The target is a DUF3889 domain-containing protein from Bacillales.

Target sequence: MRAKAISIFSALLLSLSLTWTMPAAAEPPYAKWGRLAMQQTMQTYPQAKIVDYLHVGRKTKTPTTSEETFKLLLQEGNRVWALLVHIEFETKTEKVIAIRFEETR

Starting minibinder sequence: SDDERDAENFRILAALAQDTLKDPKSTIKDFKKLLAKMEEIKKTSKKKEEIQEYIEIVKEKLAEMQ

Computed backbone of the complex, before any changes:
Amino acid sequence: MRAKAISIFSALLLSLSLTWTMPAAAEPPYAKWGRLAMQQTMQTYPQAKIVDYLHVGRKTKTPTTSEETFKLLLQEGNRVWALLVHIEFETKTEKVIAIRFEETR
Amino acid sequence: SDDERDAENFRILAALAQDTLKDPKSTIKDFKKLLAKMEEIKKTSKKKEEIQEYIEIVKEKLAEMQ
């Protein structure tokens, strides 16, 4: 009945946090941040459409905060351009501190 | 090809989802119809994870409205 210990991923998670509880929803850790990035982008750029997106990664921003970065490809009429969405949050609580947009080529 | 059709179906679906979410006139009925269409397309799509992200966004919107 304990055969749910899955290969390499399960071992890594177990070694990091034995008392750590996972949410019942089995989604990637960055998924909720990706949805937040998309929602904030739709609100900030109402005339544009998101036509692609990529999880760039997570970084430690300060000793107590982390930053998730997503790259979104936006289309506004005939213009297609990229937007980086940076979400800083408290690492322990996951409370959002700041969301920053960075337009790129 | 099947891959080109899948990509086009996703692009159309993603645009529809974004337009519905942005339109202040969208109703609960509109969002429920959108959800049903997203779940149907997801069954055979190669972009299941991307479609699921839109599904979760629309579910959150519905929860706010209900």

Every structure and outcome here is predicted; none comes from measurement.

## Mutant 1: K22Q/E50N

Q: In the starting sequence, the first working design, binder K22 on helix 1 lies against target M42 and P46 and hydrogen-bonds to the backbone of P46 and A48. Binder E50 on helix 3 grazes target Y53. Is complex formation favoured or disfavoured by K22Q/E50N?

A: Neither, by prediction, so the working design stays. Q22 keeps only the bond to target P46, while N50 hydrogen-bonds to target D52 and rests on Y53. Binder F10 and R11 also reach target V51, and binder Q18 bonds to the target's A48 backbone. Gains and losses may cancel.

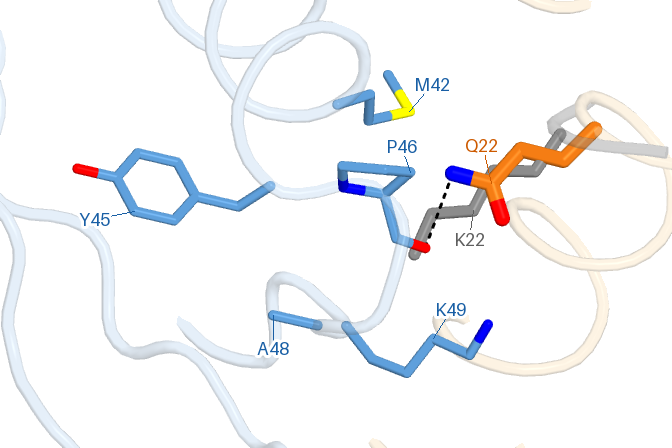
K22Q, with the old side chain gray and the new one orange, beside target M42, P46 and A48 in blue. The close-ups each come from a single predicted structure, whose polar contacts are dashed; some don't hold up in repeat predictions, and the text doesn't count them.

## Mutant 2: L21I

Q: Binder L21 on helix 1 rests against target M42. What does L21I do to the strength of the complex?

A: It greatly weakens the predicted complex and is dropped. No reliable binding arrangement emerges. Isoleucine branches closer to the backbone, which may suit both the helix and the methionine contact less well.

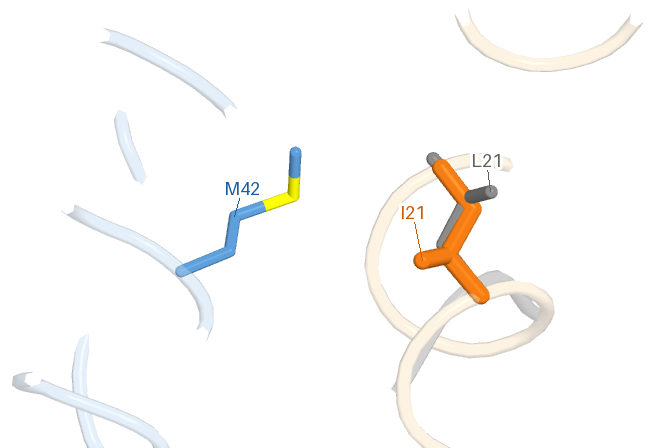
L21I overlaid on the working design's pose, beside target M42.

## Mutant 3: D19Q

Q: Binder D19 on helix 1 forms a salt bridge with target K49. What is the expected effect of D19Q on binding?

A: It is expected to diminish binding sharply, so D19 stays. The mutant cannot be placed with confidence, but neutral glutamine cannot form a salt bridge, which is the likely cost.

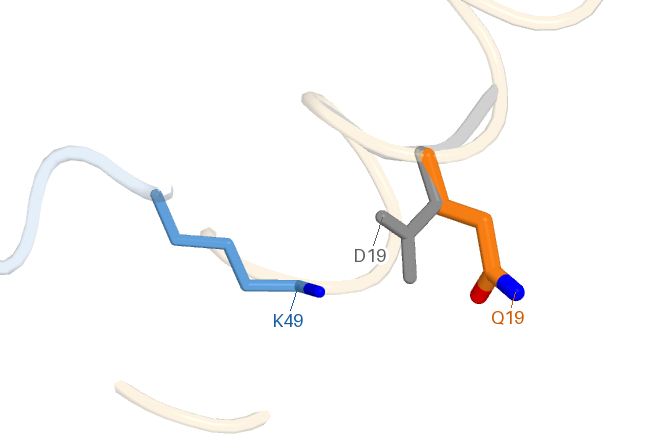
D19Q overlaid on the working design's pose, beside target K49.

## Mutant 4: Q18E/D19G

Q: On helix 1, binder Q18 touches target M42, K49 and I50 and hydrogen-bonds to the I50 backbone, while binder D19 pairs with target K49. Verdict on Q18E/D19G?

A: Highly detrimental in the prediction, and not kept. The new contacts are uncertain. Glutamate lacks glutamine's hydrogen-bond donor, while glycine removes a charge and tends to loosen helices, so either could be responsible.

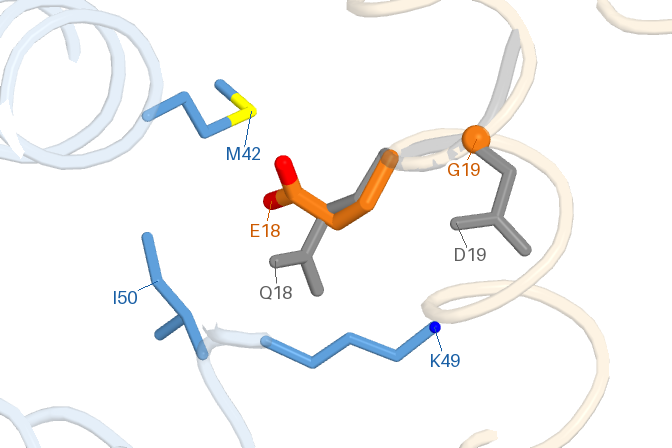
Q18E/D19G overlaid on the working design's pose, beside target M42, K49 and I50.

## Mutant 5: K22A/E56Q

Q: Binder K22 contacts target M42, P46 and A48, and binder E56 on helix 3 leans on target R35. Does K22A/E56Q bring about stronger binding than that of the working design?

A: No, predicted binding weakens greatly, and the pair is set aside. There is no dependable pose to inspect. Losing the lysine's contacts or the negative charge near target R35 could hurt, but the two effects cannot be separated.

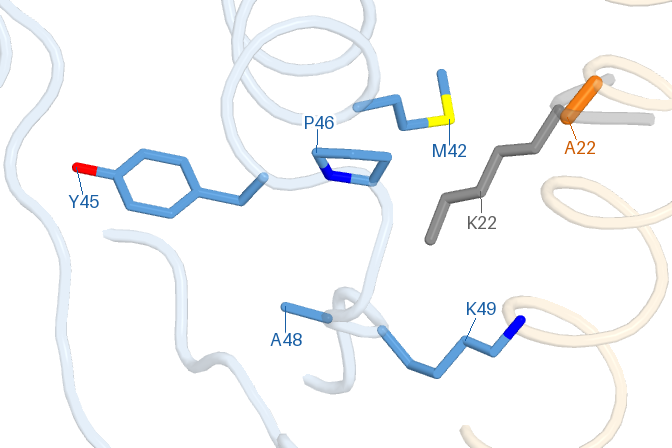
K22A with target M42, P46 and A48.

## Mutant 6: K22Q

Q: Binder K22, with its bonds to the target backbone at P46 and A48, now changes alone. Is complex formation favoured or disfavoured by K22Q?

A: Disfavoured, as modelled, so the working design stands. No convincing pose results; glutamine may replace the lysine's contacts only in part. Comparison with mutant 1 suggests that E50N compensates there.

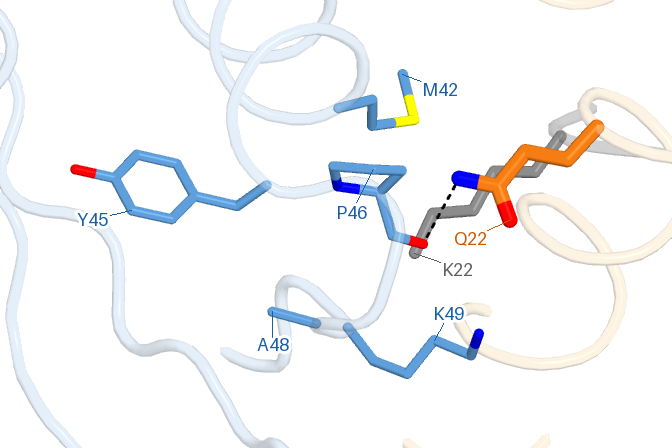
K22Q with target M42, P46 and A48.

## Mutant 7: K22W

Q: Binder K22 lies along target M42 and P46. What does K22W do to the strength of the complex?

A: It is predicted to weaken it severely and is discarded. The binder's placement is unresolved. A bulky, rigid ring probably cannot reproduce the flexible lysine's bonds to the target backbone.

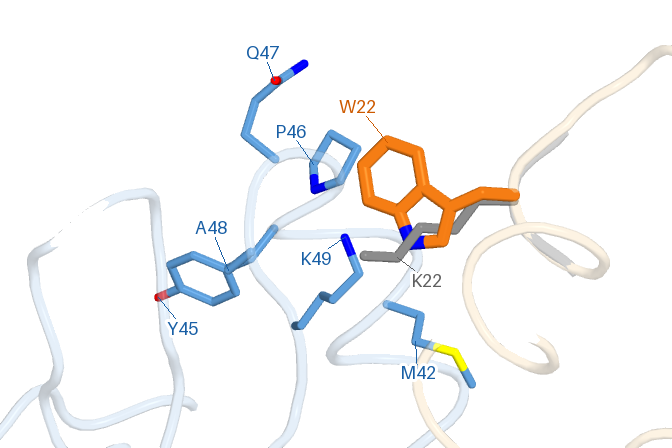
K22W overlaid on the working design's pose, beside target M42, P46, A48 and K49.

## Mutant 8: I57V/E60A

Q: On helix 3, binder I57 nestles against target R35, M38 and Q39, and binder E60 hydrogen-bonds to target Q39. What is the expected effect of I57V/E60A?

A: It is expected to diminish binding greatly, and neither replacement is kept. No trustworthy pose is available. Both side chains shrink, so reduced packing, a lost hydrogen bond or both may be to blame.

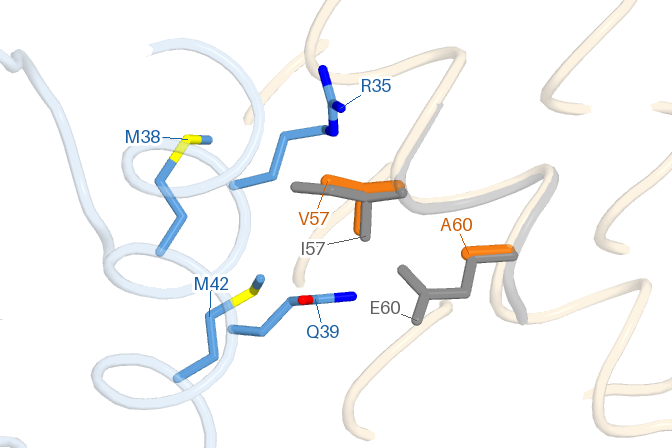
I57V/E60A overlaid on the working design's pose, beside target R35, M38 and Q39.

## Mutant 9: I57S

Q: Binder I57, which meets the target helix at R35, M38 and Q39, now changes alone. Verdict on I57S?

A: Strongly detrimental to predicted binding, so I57 stays. The mutant finds no clear placement. Small, polar serine probably cannot cover the methionine and the nonpolar stems of its neighbours as isoleucine does.

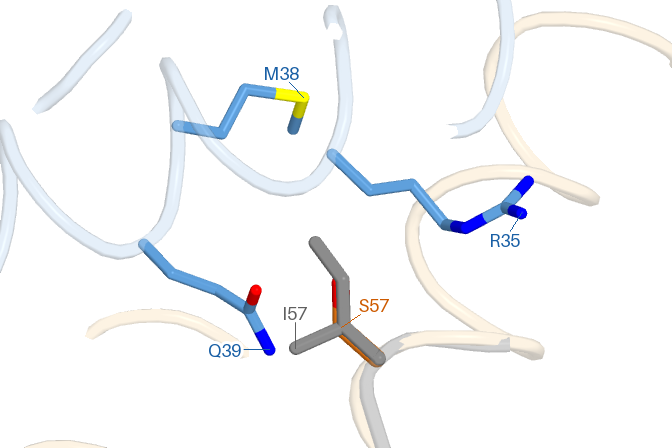
I57S overlaid on the working design's pose, beside target R35, M38 and Q39.

## Mutant 10: E50S

Q: Binder E50 only brushes target Y53. Does E50S give stronger binding than the working design?

A: No, computed binding weakens, and serine is not adopted. The pose is uncertain, and so faint an original contact does not explain the loss. Simply removing this charge appears not to help.

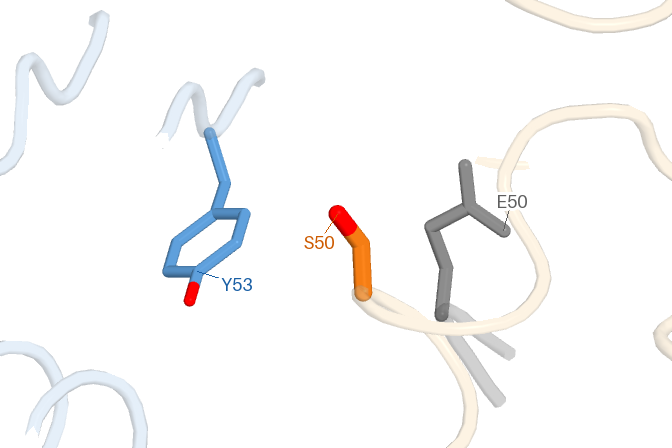
E50S with target Y53.

## Mutant 11: E53Q

Q: Binder E53 on helix 3 lies against target R35 and forms a salt bridge with it. Is complex formation favoured or disfavoured by E53Q?

A: Strongly favoured in the prediction, and this becomes the working design. The binder shifts, and Q53 hydrogen-bonds to target R35, Y53 and the A31 backbone while packing against R35 and M38. An amide both donates and accepts hydrogen bonds, whereas a carboxylate only accepts. That versatility likely outweighs the lost salt bridge.

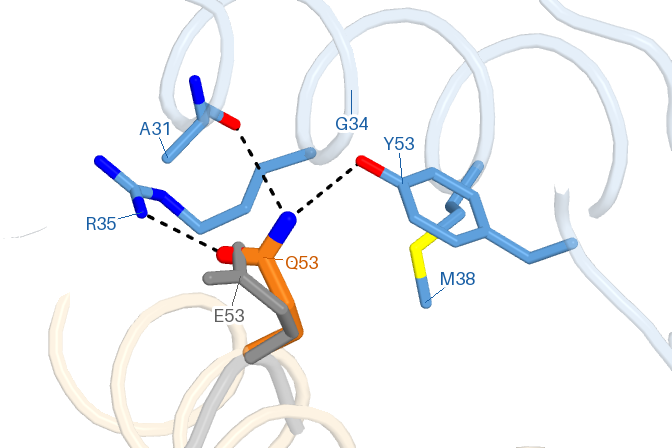
E53Q with target A31, R35, M38 and Y53.

## Mutant 12: E50L/A63K

Q: Binder E50 and A63, both on helix 3, make no lasting target contact in the working design. What does E50L/A63K do to the strength of the complex?

A: It strengthens the modelled complex, and both replacements are carried forward. L50 settles against target M38, V51, D52 and Y53, while binder K63 remains unengaged. Covering this largely nonpolar patch is the likely gain, although E50L is not tested alone.

The pose also shifts. Binder F10 reaches target V51, and binder Q18 trades packing against target I50 for a bond to the A48 backbone. Binder K22 loses its contacts with target M42 and A48 and now sits near the positive charge of target K49.

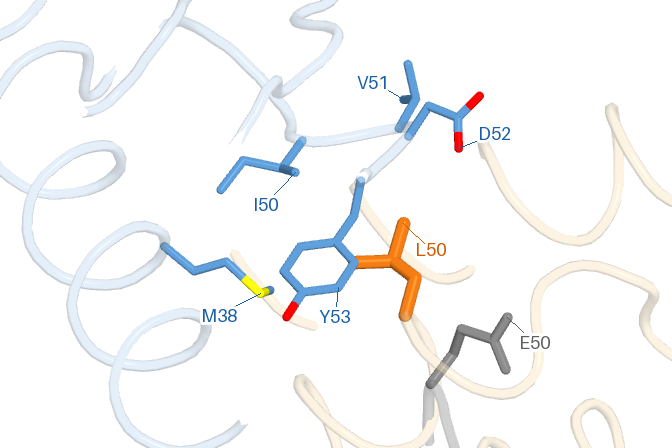
E50L with target M38, V51, D52 and Y53.

## Mutant 13: I12K/K22A

Q: On helix 1, binder I12 has no stable target contact, while binder K22 bonds to the target's P46 backbone and lies close to target K49. What is the expected effect of I12K/K22A?

A: It is expected to enhance binding, and both join the working design. Neither new residue holds a contact with the target. Relief of repulsion between the lysines is plausible, though I12K may contribute. The earlier losses involving position 22 arise in a different pose, where the lysine is more fully engaged.

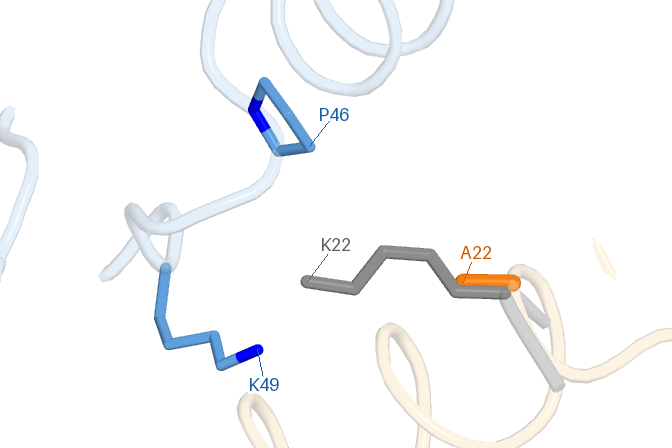
K22A with target P46 and K49.

## Mutant 14: D19W/E49M

Q: Binder D19 pairs with target K49. Binder E49 on helix 3 hydrogen-bonds to target Y30 and lies against Y30 and Y53. Verdict on D19W/E49M?

A: Very detrimental, as computed, so the working design is unchanged. W19 finds no steady partner, and M49 touches target P28 instead of the tyrosines. Losing the salt bridge fits the D19Q result, but the lost tyrosine contacts may matter too.

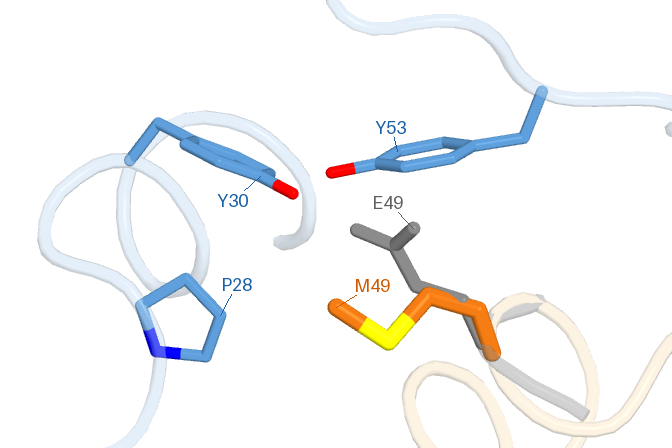
E49M with target P28, Y30 and Y53.

## Mutant 15: K47Y

Q: Binder K47, in a loop, forms a salt bridge with target D52 and hydrogen-bonds to the V51 backbone. Does K47Y bring about stronger binding than that of the working design?

A: No; predicted binding is about the same, and K47 stays. Y47 merely skims target V51. The lost contacts do not explain the tie, though polar interactions exposed to water often add little net stability.

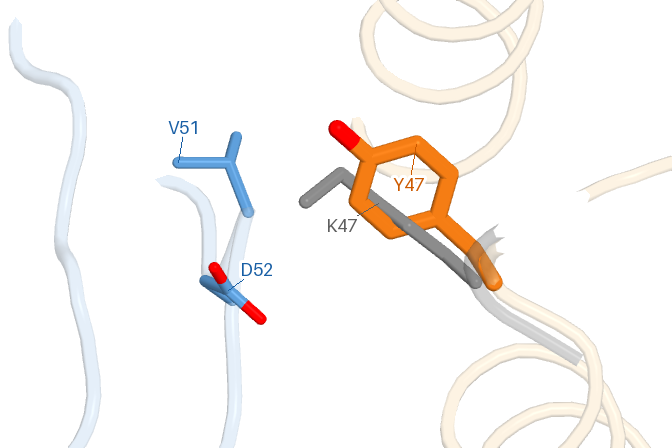
K47Y with target V51 and D52.

## Mutant 16: A14Y/I57V

Q: Binder A14 on helix 1 grazes target I50, and binder I57 covers target R35, M38 and Q39. Is complex formation favoured or disfavoured by A14Y/I57V?

A: Heavily disfavoured in the model, and neither is retained. Y14 lies on target K49 and V51 and hydrogen-bonds to Q75, but binder V57 no longer reaches target M38. Target R35 gains a salt bridge with binder E60 and loses its hydrogen bond to binder Q53. Poorer packing at position 57 would fit mutants 8 and 9, although the bulky tyrosine could also disturb the fit.

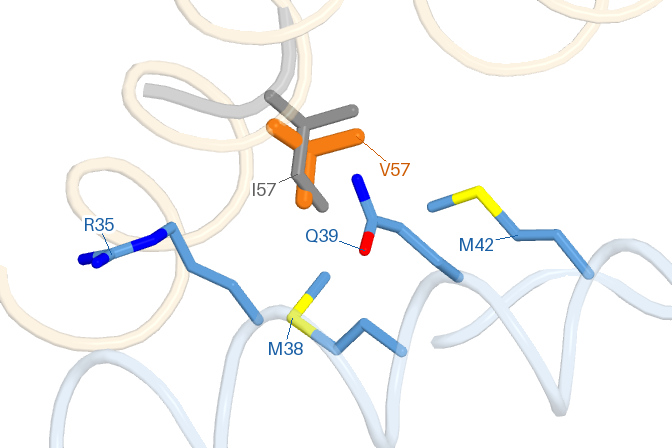
I57V with target R35, M38 and Q39.

## Mutant 17: Q18M/L21Y

Q: Binder Q18 touches target M42 and K49 and bonds to the backbone of A48 and I50. Binder L21 now only brushes target M42. What does Q18M/L21Y do to the strength of the complex?

A: It greatly weakens the predicted complex and is rejected. M18 rests against target M42, A48 and K49, and binder Y21 against target M42. However, the backbone hydrogen bonds vanish, as does binder D19's salt bridge. Nonpolar contact apparently cannot make up for them, though neither replacement is isolated.

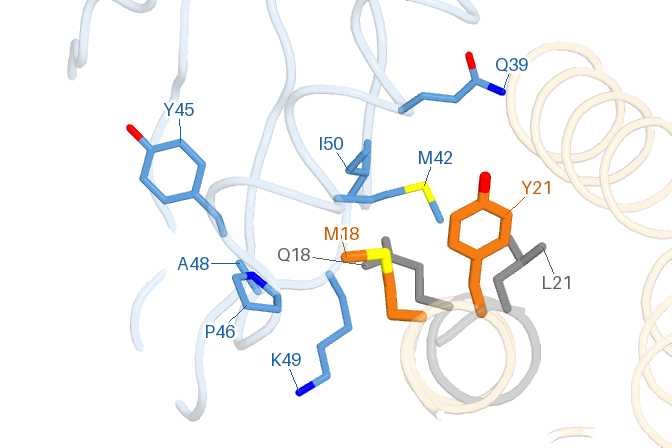
Q18M/L21Y with target M42, A48, K49 and I50.

## Mutant 18: R11T

Q: Binder R11 on helix 1 makes glancing contact with target V51 and Q75. What is the expected effect of R11T?

A: It is expected to have no notable effect, so R11 stays. T11 hydrogen-bonds to target Q75, a bond that may do little more than replace one to water.

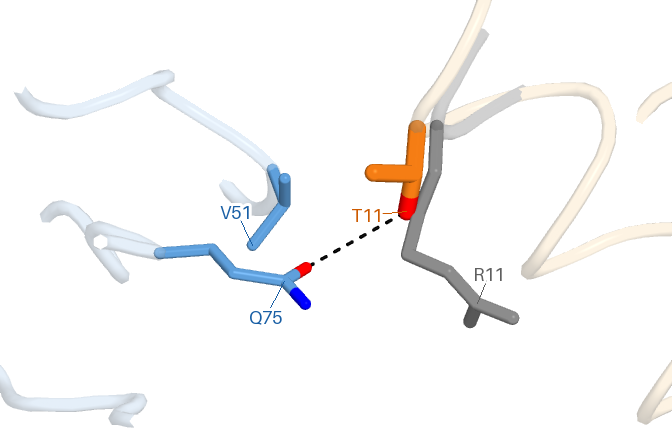
R11T with target V51 and Q75.

## The final design

The best design overall is mutant 13, which carries I12K/K22A/E50L/E53Q/A63K and is predicted to bind far better than the start.

Final sequence: SDDERDAENFRKLAALAQDTLADPKSTIKDFKKLLAKMEEIKKTSKKKELIQQYIEIVKEKLKEMQ

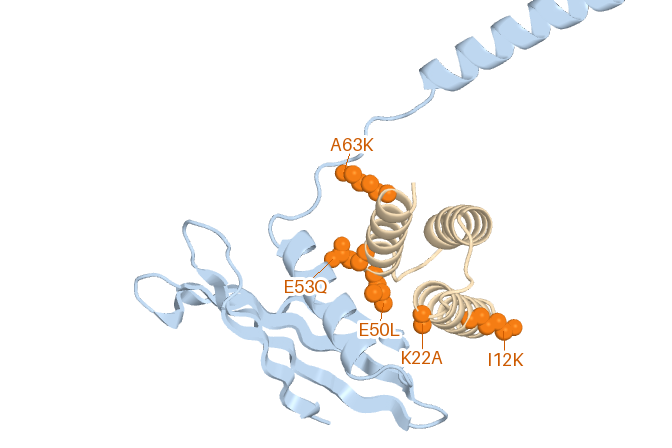
The whole final complex, with the target pale blue, the binder pale orange and the side chains that differ from the start as orange spheres.

## What the target wants

On binder helix 3, the predictions favour glutamine at 53 to bond with target A31, R35 and Y53, the clearest gain from a single replacement. They favour hydrophobic side chains on either side, isoleucine at 57 and probably leucine at 50, both reaching target M38. Binder E49 engages target Y30 and Y53, and binder E56 meets target R35, but each is varied only in a pair. Binder Y54 contacts target M38, M42 and the I50 backbone and is untested.

On helix 1, the predictions favour a negative charge at 19 for target K49 and, from paired replacements, an amide at 18 for the target backbone at A48 and I50. Binder F10 and A15 add packing against target V51 and K49, respectively. Binder positions 11 and 47 tolerate the replacements tried, and alanine suits 22 in the final pose.

The predictions argue against shrinking binder I57, removing the charge of D19, or placing isoleucine at 21 or serine at 50. They also suggest avoiding a positive charge beside target K49, and not trading backbone hydrogen bonds for nonpolar bulk.